Student: How does a binder grip a protein surface where acidic side chains, which like water, sit right beside greasy ones on exposed strands? That is the problem posed by this site on an ester cyclase, and the binder is a nanobody.

Target sequence: MSAQANAALAHKIYQLFNENKLDAVLALATEDVEIILVPCGQTFHGREGFREFMESFKRAFPDILITDIIHQIATDDAVVNEFKASGAHTGPLMTPVIKLPPTGRTVGFTACEVWEIRDGKLAILRNYQDVAGILRQLGVSV

Starting nanobody: DVQLVESGGGLVQPGGSLRLSCAASESISGILALAWYRQGPGEQRELVAVITSGGRTRYADSVKGRFTISRDNAKNMVYLLMSNLRPEDTAVYYCNRHFGEPWGQGTQVTVSS

Predicted structure:
């Protein structure tokens, strides 16, 4: 797949995520997709794992939006996306390392995702987030 | 970075209408979400309205049914149509593509009889 097509895939997936069209997102991933949430030491396997990854963010931040891709590097088989996201913490935030009931606070944060593309579909996604920044905005001492 | 410049503010009577404009220095067609914020005297800046690249919108409860956000990608413009204005809508209004900095100069809206 061309670098241009892979960059467009990233824009499409983020647009579909924002529109809560999760089945359409899963169709753009391989059946054996691997999602690695690096700050939490957590891996999600397959399309069902990918759904849980996305749903975990939407449970904590039901209004979450990826607002901008601020930097992107694409190759024929990979994409690196640096993006900004925001949302209100109105649901429980539950990860292996943080269990935080809703605070009602709004957060804005930057993330970087490294994608590997196979046969025009997302095969591996590694997610790096500014967790310290998120926690400070939610009122947690870091 | 895309520069966003707000305009269209002014003095308006309660119950009046006003359309704010946000002009982008570059194409906005690839920007996933654009928003209007406002900051009243002595207040924190608050999110007013959001529009995604797919056209999905969200509004603060205080403005639902009165304000409409729209985007025109061909003109690189974002708009906020404000109807049935109230004195509590008095604020500096800002357009931004993400939660954070930097902020532009904003445009002042004053609702006063």
């Amino acid at each position: 797949m061309s670098a241009q097509a892979n960059a467009a895939l990233a824009h499409k997936i983020y647009q579909l995520f924002n529109e809560n069209k999760l089945d359409a997102v899963l169709a753009l991933a391989t059946e054996d997709v691997e999602i690695i949430l690096v700050p939490c030491g957590q891996t999600f396997h397959g399309r069902e794992g990918f759904r849980e990854f996305m749903e975990s963010f939407k449970r904590a931040f039901p209004d979450i939006l990826i607002t901008d891709i601020i930097h992107q590097i694409a190759t024929d088989d990979a994409v690196v996306n640096e993006f900004k996201a925001s949302g209100a913490h109105t649901g429980p935030l539950m990860t292996p390392v943080i269990k935080l009931p809703p605070t009602g606070r709004t957060v804005g944060f930057t993330a970087c995702e490294v994608w590997e593309i196979r046969d025009g579909k997302l095969a591996i996604l590694r997610n790096y987030q500014d967790v310290a920044g998120i926690l400070r905005q939610l009122g947690v001492s870091v | 970075d895309v520069q966003l410049v707000e305009s269209g503010g002014g003095l308006v009577q309660p119950g009046g209408s006003l359309r704010l404009s946000c002009a982008a220095s570059e194409s906005i067609s690839g920007i996933l979400a654009l928003a209007w914020y406002r900051q009243g005297p002595g207040e924190q800046r608050e999110l007013v309205a959001v529009i995604t690249s797919g056209g999905r919108t969200r509004y603060a409860d205080s403005v639902k049914g009165r304000f409409t956000i729209s985007r025109d990608n061909a003109k690189n413009m974002v708009y906020l149509l404000m109807s049935n204005l109230r004195p509590e809508d008095t604020a500096v209004y800002y357009c931004n593509r993400h939660f954070g900095e930097p902020w532009g100069q904003g445009t002042q809206v004053t609702v006063s009889s």

Tutor: It has to cover the nonpolar surface while giving polar groups partners to replace the water they lose. All structures and binding effects here are model predictions, so experiments might show something different. Numbering runs sequentially along each chain, without an antibody scheme.

At the start, the binder's CDR1 loop lays L32 and A33 across target L65, I66 and T67, with a backbone hydrogen bond between L32 and T67. In CDR2, the backbone of G54 bonds to target E19, and R58 bonds to the backbone of target P62 and D63. In CDR3, R97 forms a salt bridge with target D68, while H98 and F99 rest on neighboring strands.

Student: Taking that as the current lead, would a mutant with T52->I and G54->E be preferred for engaging the target?

Tutor: No, the lead is predicted to bind better. Binder T52 grazes target E19 and L65, and G54 bonds to E19, whereas the mutant has no reliable placement. A new carboxylate near E19 could be repelled, though the isoleucine may also contribute.

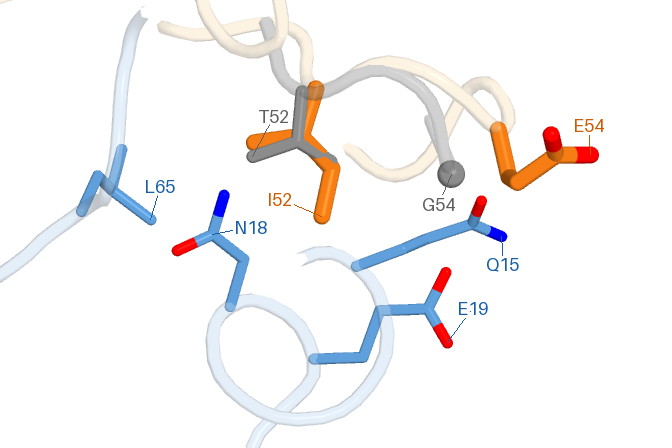
T52->I and G54->E near target Q15, N18, E19 and L65, with old side chains gray, new ones orange and target residues blue. In every panel, a dashed line is a polar contact in that particular model; the text goes by what most predictions agree on, which may be fewer bonds.

Student: What is the effect of L32->T with A33->G?

Tutor: Negative, by prediction. These binder residues cover the target strand from L65 to T67, and both mutations remove nonpolar surface. Glycine may loosen the backbone too, but there is no dependable complex in which to check either idea.

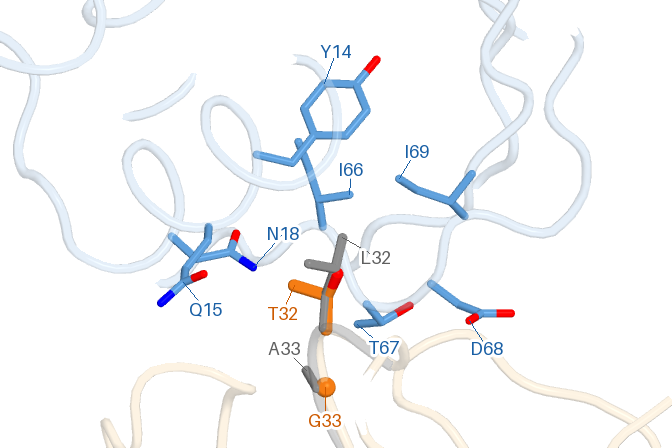
L32->T and A33->G, overlaid on the earlier pose, near target Y14, I66, T67 and I69.

Student: Do R56->I and R58->Y together make a weaker binder?

Tutor: Yes, it is expected to be weaker. Binder R56 only skims target N18 to N20, but R58 hydrogen-bonds to the target backbone at P62 and D63. Losing arginine's donors there is a plausible cost, although the mutant's own contacts are uncertain.

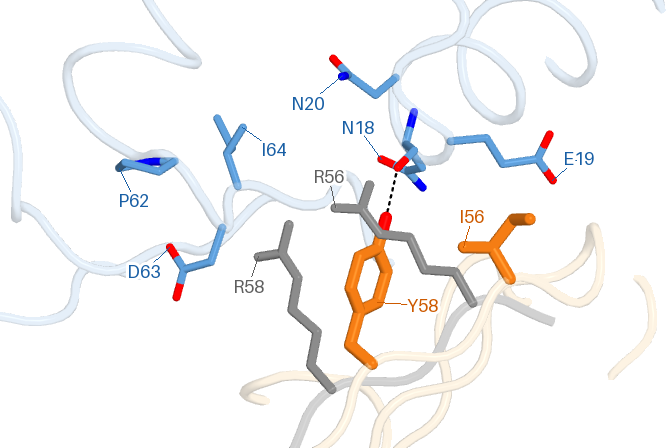
R56->I and R58->Y beside target N18, E19, N20, P62 and D63.

Student: If the current lead acquires L32->I and G55->V, which way does binding move?

Tutor: Downward, the model suggests. Binder L32 fits against target I66 and T67, G55 lies just within reach of target E19, and the mutant finds no clear position. Both replacements branch close to the backbone, which might distort either loop.

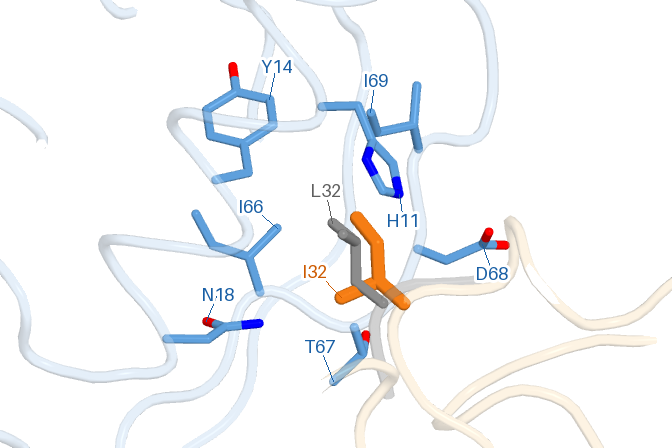
L32->I among target Y14, I66, T67 and I69.

Student: True or false: G30->N would favor binding over the current lead.

Tutor: False; predicted binding is about the same. Like the glycine, the asparagine merely brushes target H11, so its amide finds no partner in this setting. Elsewhere, binder R56 comes near the similarly charged target K21. The starting design remains the lead.

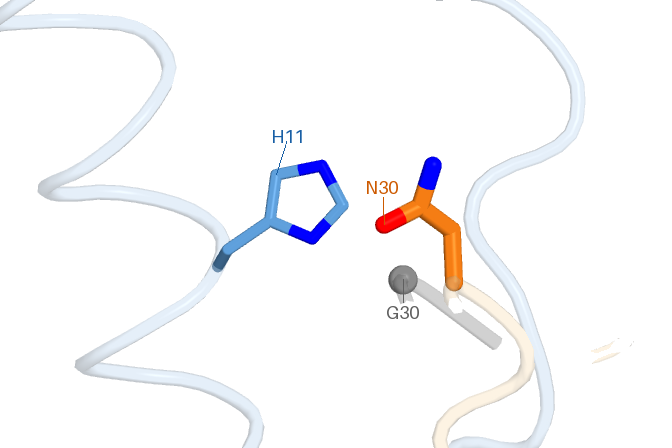
G30->N next to target H11.

Student: Does binding survive G54->A and R97->H intact?

Tutor: Yes, and it is predicted to improve, making this the current lead. Binder A54 rests against target E19 in place of glycine's backbone bond. H97 gives up the salt bridge and only lightly touches target T67 and D68. Binder F99 shifts from target T106 to T67, and binder V50 leaves target L65. These contacts don't readily explain the gain, and this pair alone cannot assign the credit.

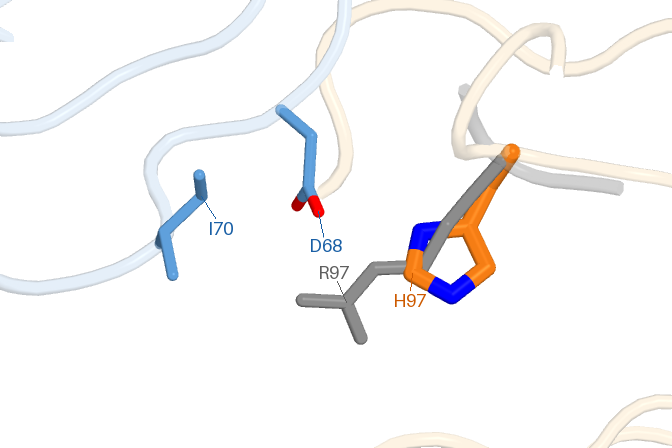
R97->H beside target D68 and I70.

Student: Would a mutant with G30->A and R56->E be preferred over this lead?

Tutor: No, the lead binds far better in the model. Its R56 now makes a salt bridge with target E19, and glutamate would put like charges together. That is a reasonable suspect, but the mutant cannot be placed with confidence, and the alanine may matter too.

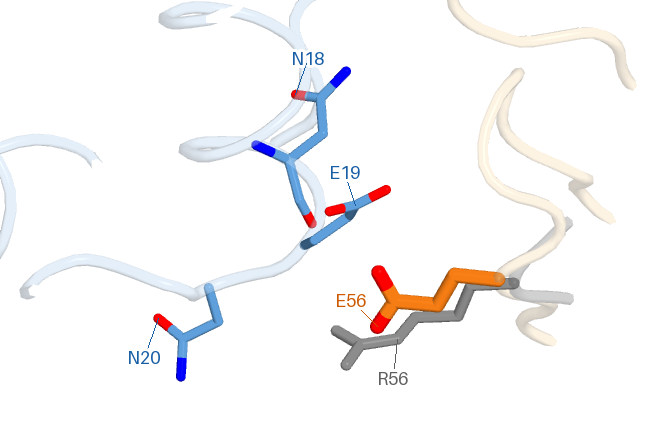
R56->E near target N18, E19 and N20.

Student: What is the effect of H97->R with H98->F, briefly?

Tutor: Strongly negative, as computed. In the lead, binder H97 lies near target D68 and H98 hydrogen-bonds to it. Phenylalanine cannot make that bond, and restoring arginine evidently doesn't compensate. No convincing bound arrangement emerges.

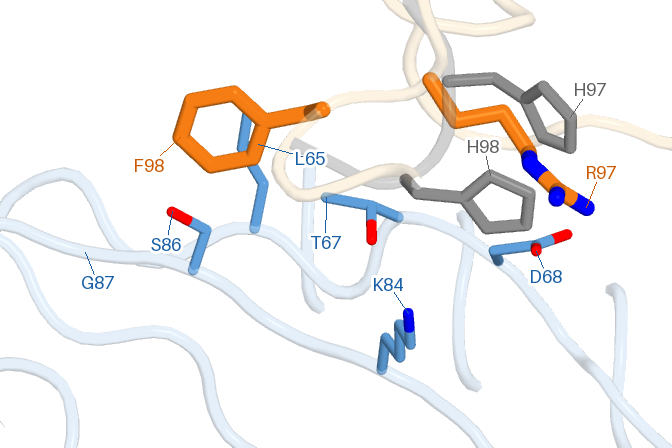
H97->R and H98->F, overlaid on the earlier pose, near target T67, D68, K84 and S86.

Student: Is the binder weaker with S53->Q and H98->D?

Tutor: Yes, much weaker by prediction. Binder S53 has only glancing contact with target Q15, while aspartate would replace the histidine bonded to target D68 with another acid. Repulsion seems plausible, as does crowding by glutamine, but the mutant's geometry is unresolved.

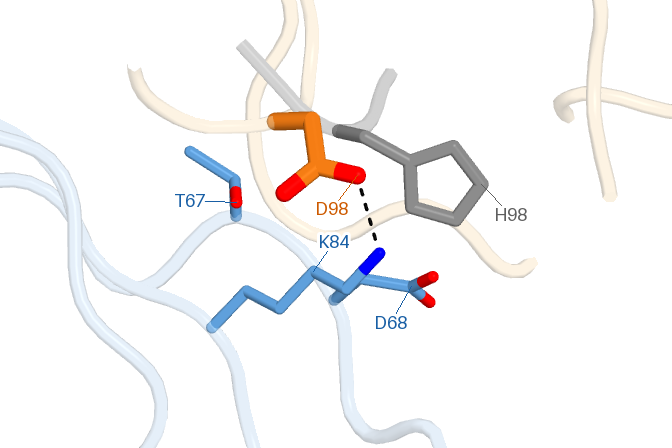
H98->D near target T67, D68 and K84.

Student: Suppose the current lead, with its A54 and H97, acquires G30->N. Which way does binding move?

Tutor: Sharply upward in the prediction, and this becomes the lead. Where glycine hardly reaches target H11, N30 hydrogen-bonds to it, nestles against target I69 and pairs backbones with that residue. Binder H97 also gains a bond to target D68, while binder R58 loses its packing against target D63. The same mutation is neutral in the starting design, so A54, H97 or both may position the loop to use it.

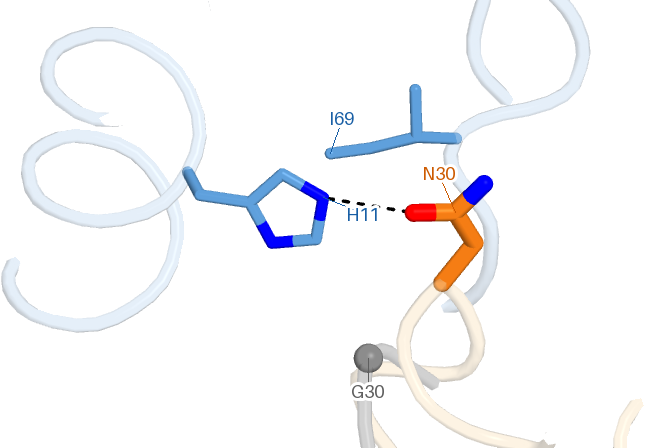
G30->N with target H11 and I69.

Student: True or false: adding H98->Y and F99->M would favor binding.

Tutor: False; computed binding hardly changes, so neither is kept. Binder H98 has no stable contact in this lead, whereas Y98 hydrogen-bonds to target D63 and covers L65, T67 and S86. Binder F99 already covers that patch, however, and M99 sits over target S86, G87 and T106 instead. Binder L32 also loses target Y14, and binder R56 its salt bridge with target E19. Gains and losses may cancel.

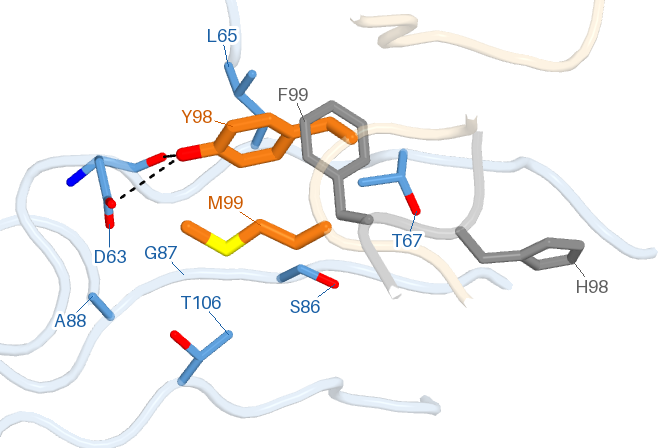
H98->Y and F99->M against target D63, L65, T67, S86 and T106.

Student: Does binding survive H97->R alone?

Tutor: No, it is predicted to weaken greatly. Binder H97 hydrogen-bonds to target D68, and with arginine there is no trustworthy pose. This isolates a preference for histidine in the current lead. Arginine does pair with D68 in the starting design, so perhaps its length suits the present arrangement poorly despite the attractive charge.

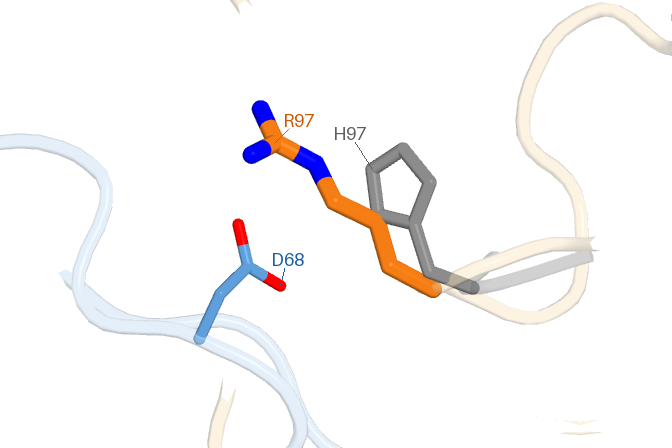
H97->R beside target D68.

Student: Would a mutant carrying A33->S and T52->S be preferred?

Tutor: No, the lead is expected to bind far better. There, binder A33 sits on target L65 and T67, and binder T52 bonds to target E19. The mutant docks differently, with S33 grazing target H11 and S52 against target D68. Both mutations make small side chains more polar, which may undermine the original fit.

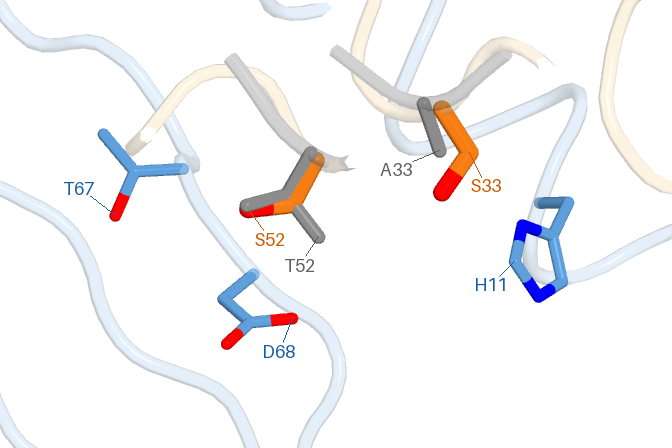
A33->S and T52->S near target H11, T67 and D68, with the old binder overlaid on the new pose.

Student: What do R56->S and H98->Y do to binding?

Tutor: The predicted effect is positive, and both join the lead. Binder S56 hydrogen-bonds to target E19, replacing arginine's salt bridge there and its bond to the target N18 backbone. Unlike the unengaged histidine, Y98 bonds to the side chain and backbone of target D63 while lying across L65, T67 and S86.

Binder F99 moves off target L65 and T67 onto T106, binder R58 gains contacts with target L65 and the D63 backbone, and binder L32 loses target Y14. Tyrosine's ring and hydroxyl seem suited to this mixed patch, but it gives no net gain alongside M99, so it cannot take sole credit.

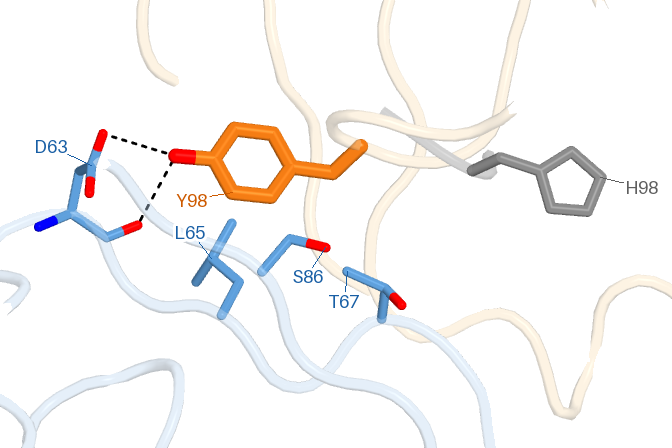
H98->Y near target D63, L65, T67 and S86, with the old binder overlaid on the new pose.

Student: Do I31->V and T52->V weaken the binder?

Tutor: Yes, according to the model. Binder residue 31 skims target T67 and D68 either way. V52 lies against target N18, E19 and L65 but lacks threonine's hydrogen bond to E19. Since valine and threonine are similar in shape, the missing hydroxyl is a likely cost, though V31 may share the blame.

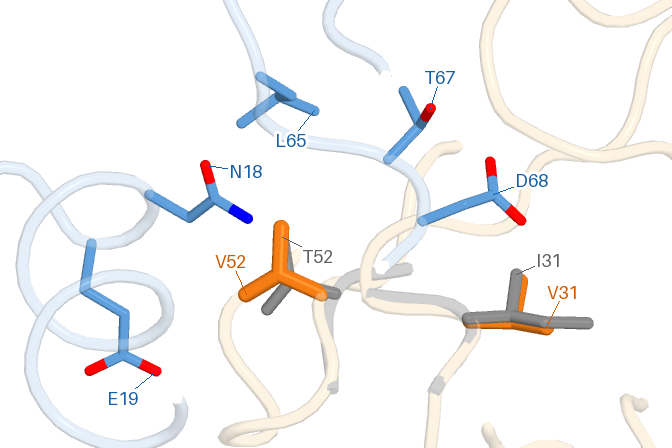
I31->V and T52->V with target N18, E19, L65, T67 and D68.

Student: Where would binding go if the lead acquired A54->V and Y98->G?

Tutor: Steeply downward, the prediction says. Glycine removes the ring covering target L65, T67 and S86, along with the hydroxyl available to D63. Valine may also be too bulky where binder A54 meets target E19. Both are inferences, since the mutant settles into no definite pose.

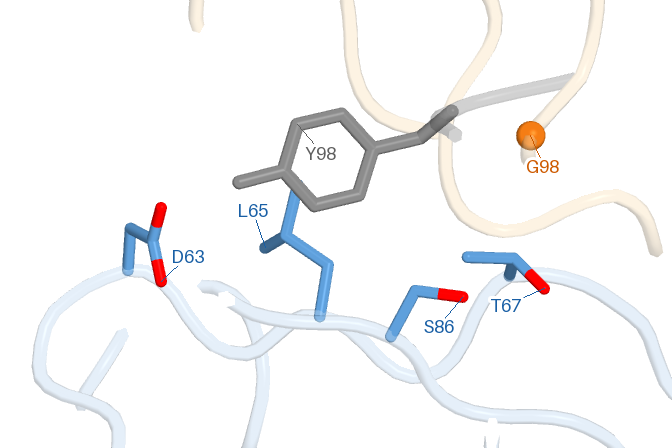
Y98->G, overlaid on the earlier pose, near target D63, L65, T67 and S86.

Student: True or false: I31->V with S56->H would favor binding.

Tutor: False; it strongly disfavors modelled binding. Binder V31 keeps isoleucine's faint contact with target T67 and D68, and H56 keeps serine's hydrogen bond to target E19 while adding some packing. The contacts don't explain this loss.

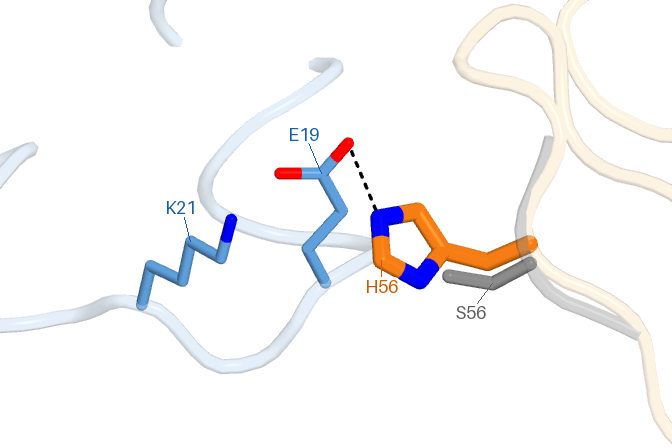
S56->H beside target E19 and K21.

Student: Does binding come through R58->Y intact?

Tutor: No, it is expected to weaken greatly. Binder R58 bonds to the backbone of target D63 and leans on L65, whereas the mutant has no credible placement. A rigid ring probably cannot reproduce arginine's flexible reach and hydrogen bonding.

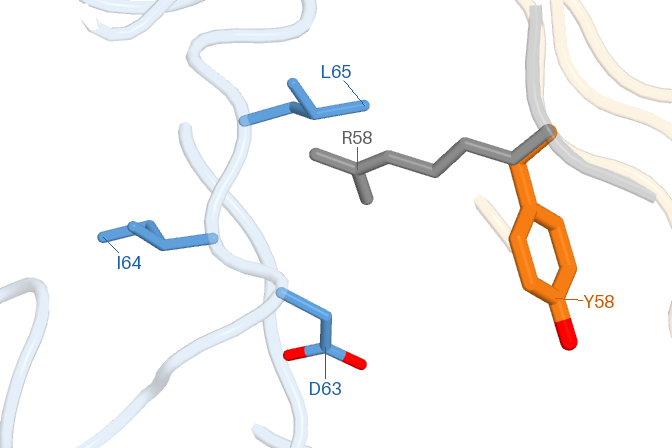
R58->Y, overlaid on the earlier pose, near target D63, I64 and L65.

Student: Which design comes out best overall?

Tutor: The one carrying G30->N, G54->A, R56->S, R97->H and H98->Y. It is predicted to bind far better than the start, with a confidently modelled interface.

Final sequence: DVQLVESGGGLVQPGGSLRLSCAASESISNILALAWYRQGPGEQRELVAVITSAGSTRYADSVKGRFTISRDNAKNMVYLLMSNLRPEDTAVYYCNHYFGEPWGQGTQVTVSS

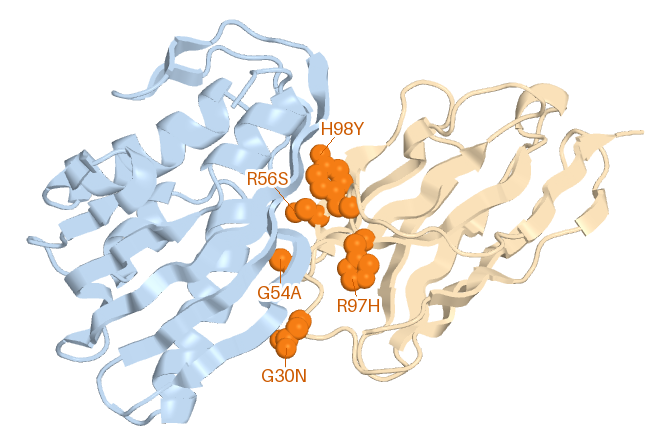
The whole final complex, with the target pale blue, the binder pale orange and side chains that differ from the start as orange spheres.

Student: So what does this target want from a binder?

Tutor: The predictions favor a CDR1 that pairs backbones with target T67 and I69, using nonpolar L32 and A33 for packing and N30 to reach target H11 when the surrounding residues allow. Around target E19 they favor compact binder residues, with hydroxyls at 52 and 56 and alanine at 54, while binder S53 bonds to target Q15. They also favor binder R58 for the target D63 backbone, H97 for target D68, and aromatic Y98 and F99 over the target patch around L65, T67, S86 and T106.

The clearest things to avoid are tyrosine at binder position 58 and, in the improved interface, arginine at 97. Paired mutations also argue, less directly, against acids facing target E19 or D68 and against trimming the side chains that cover the strands.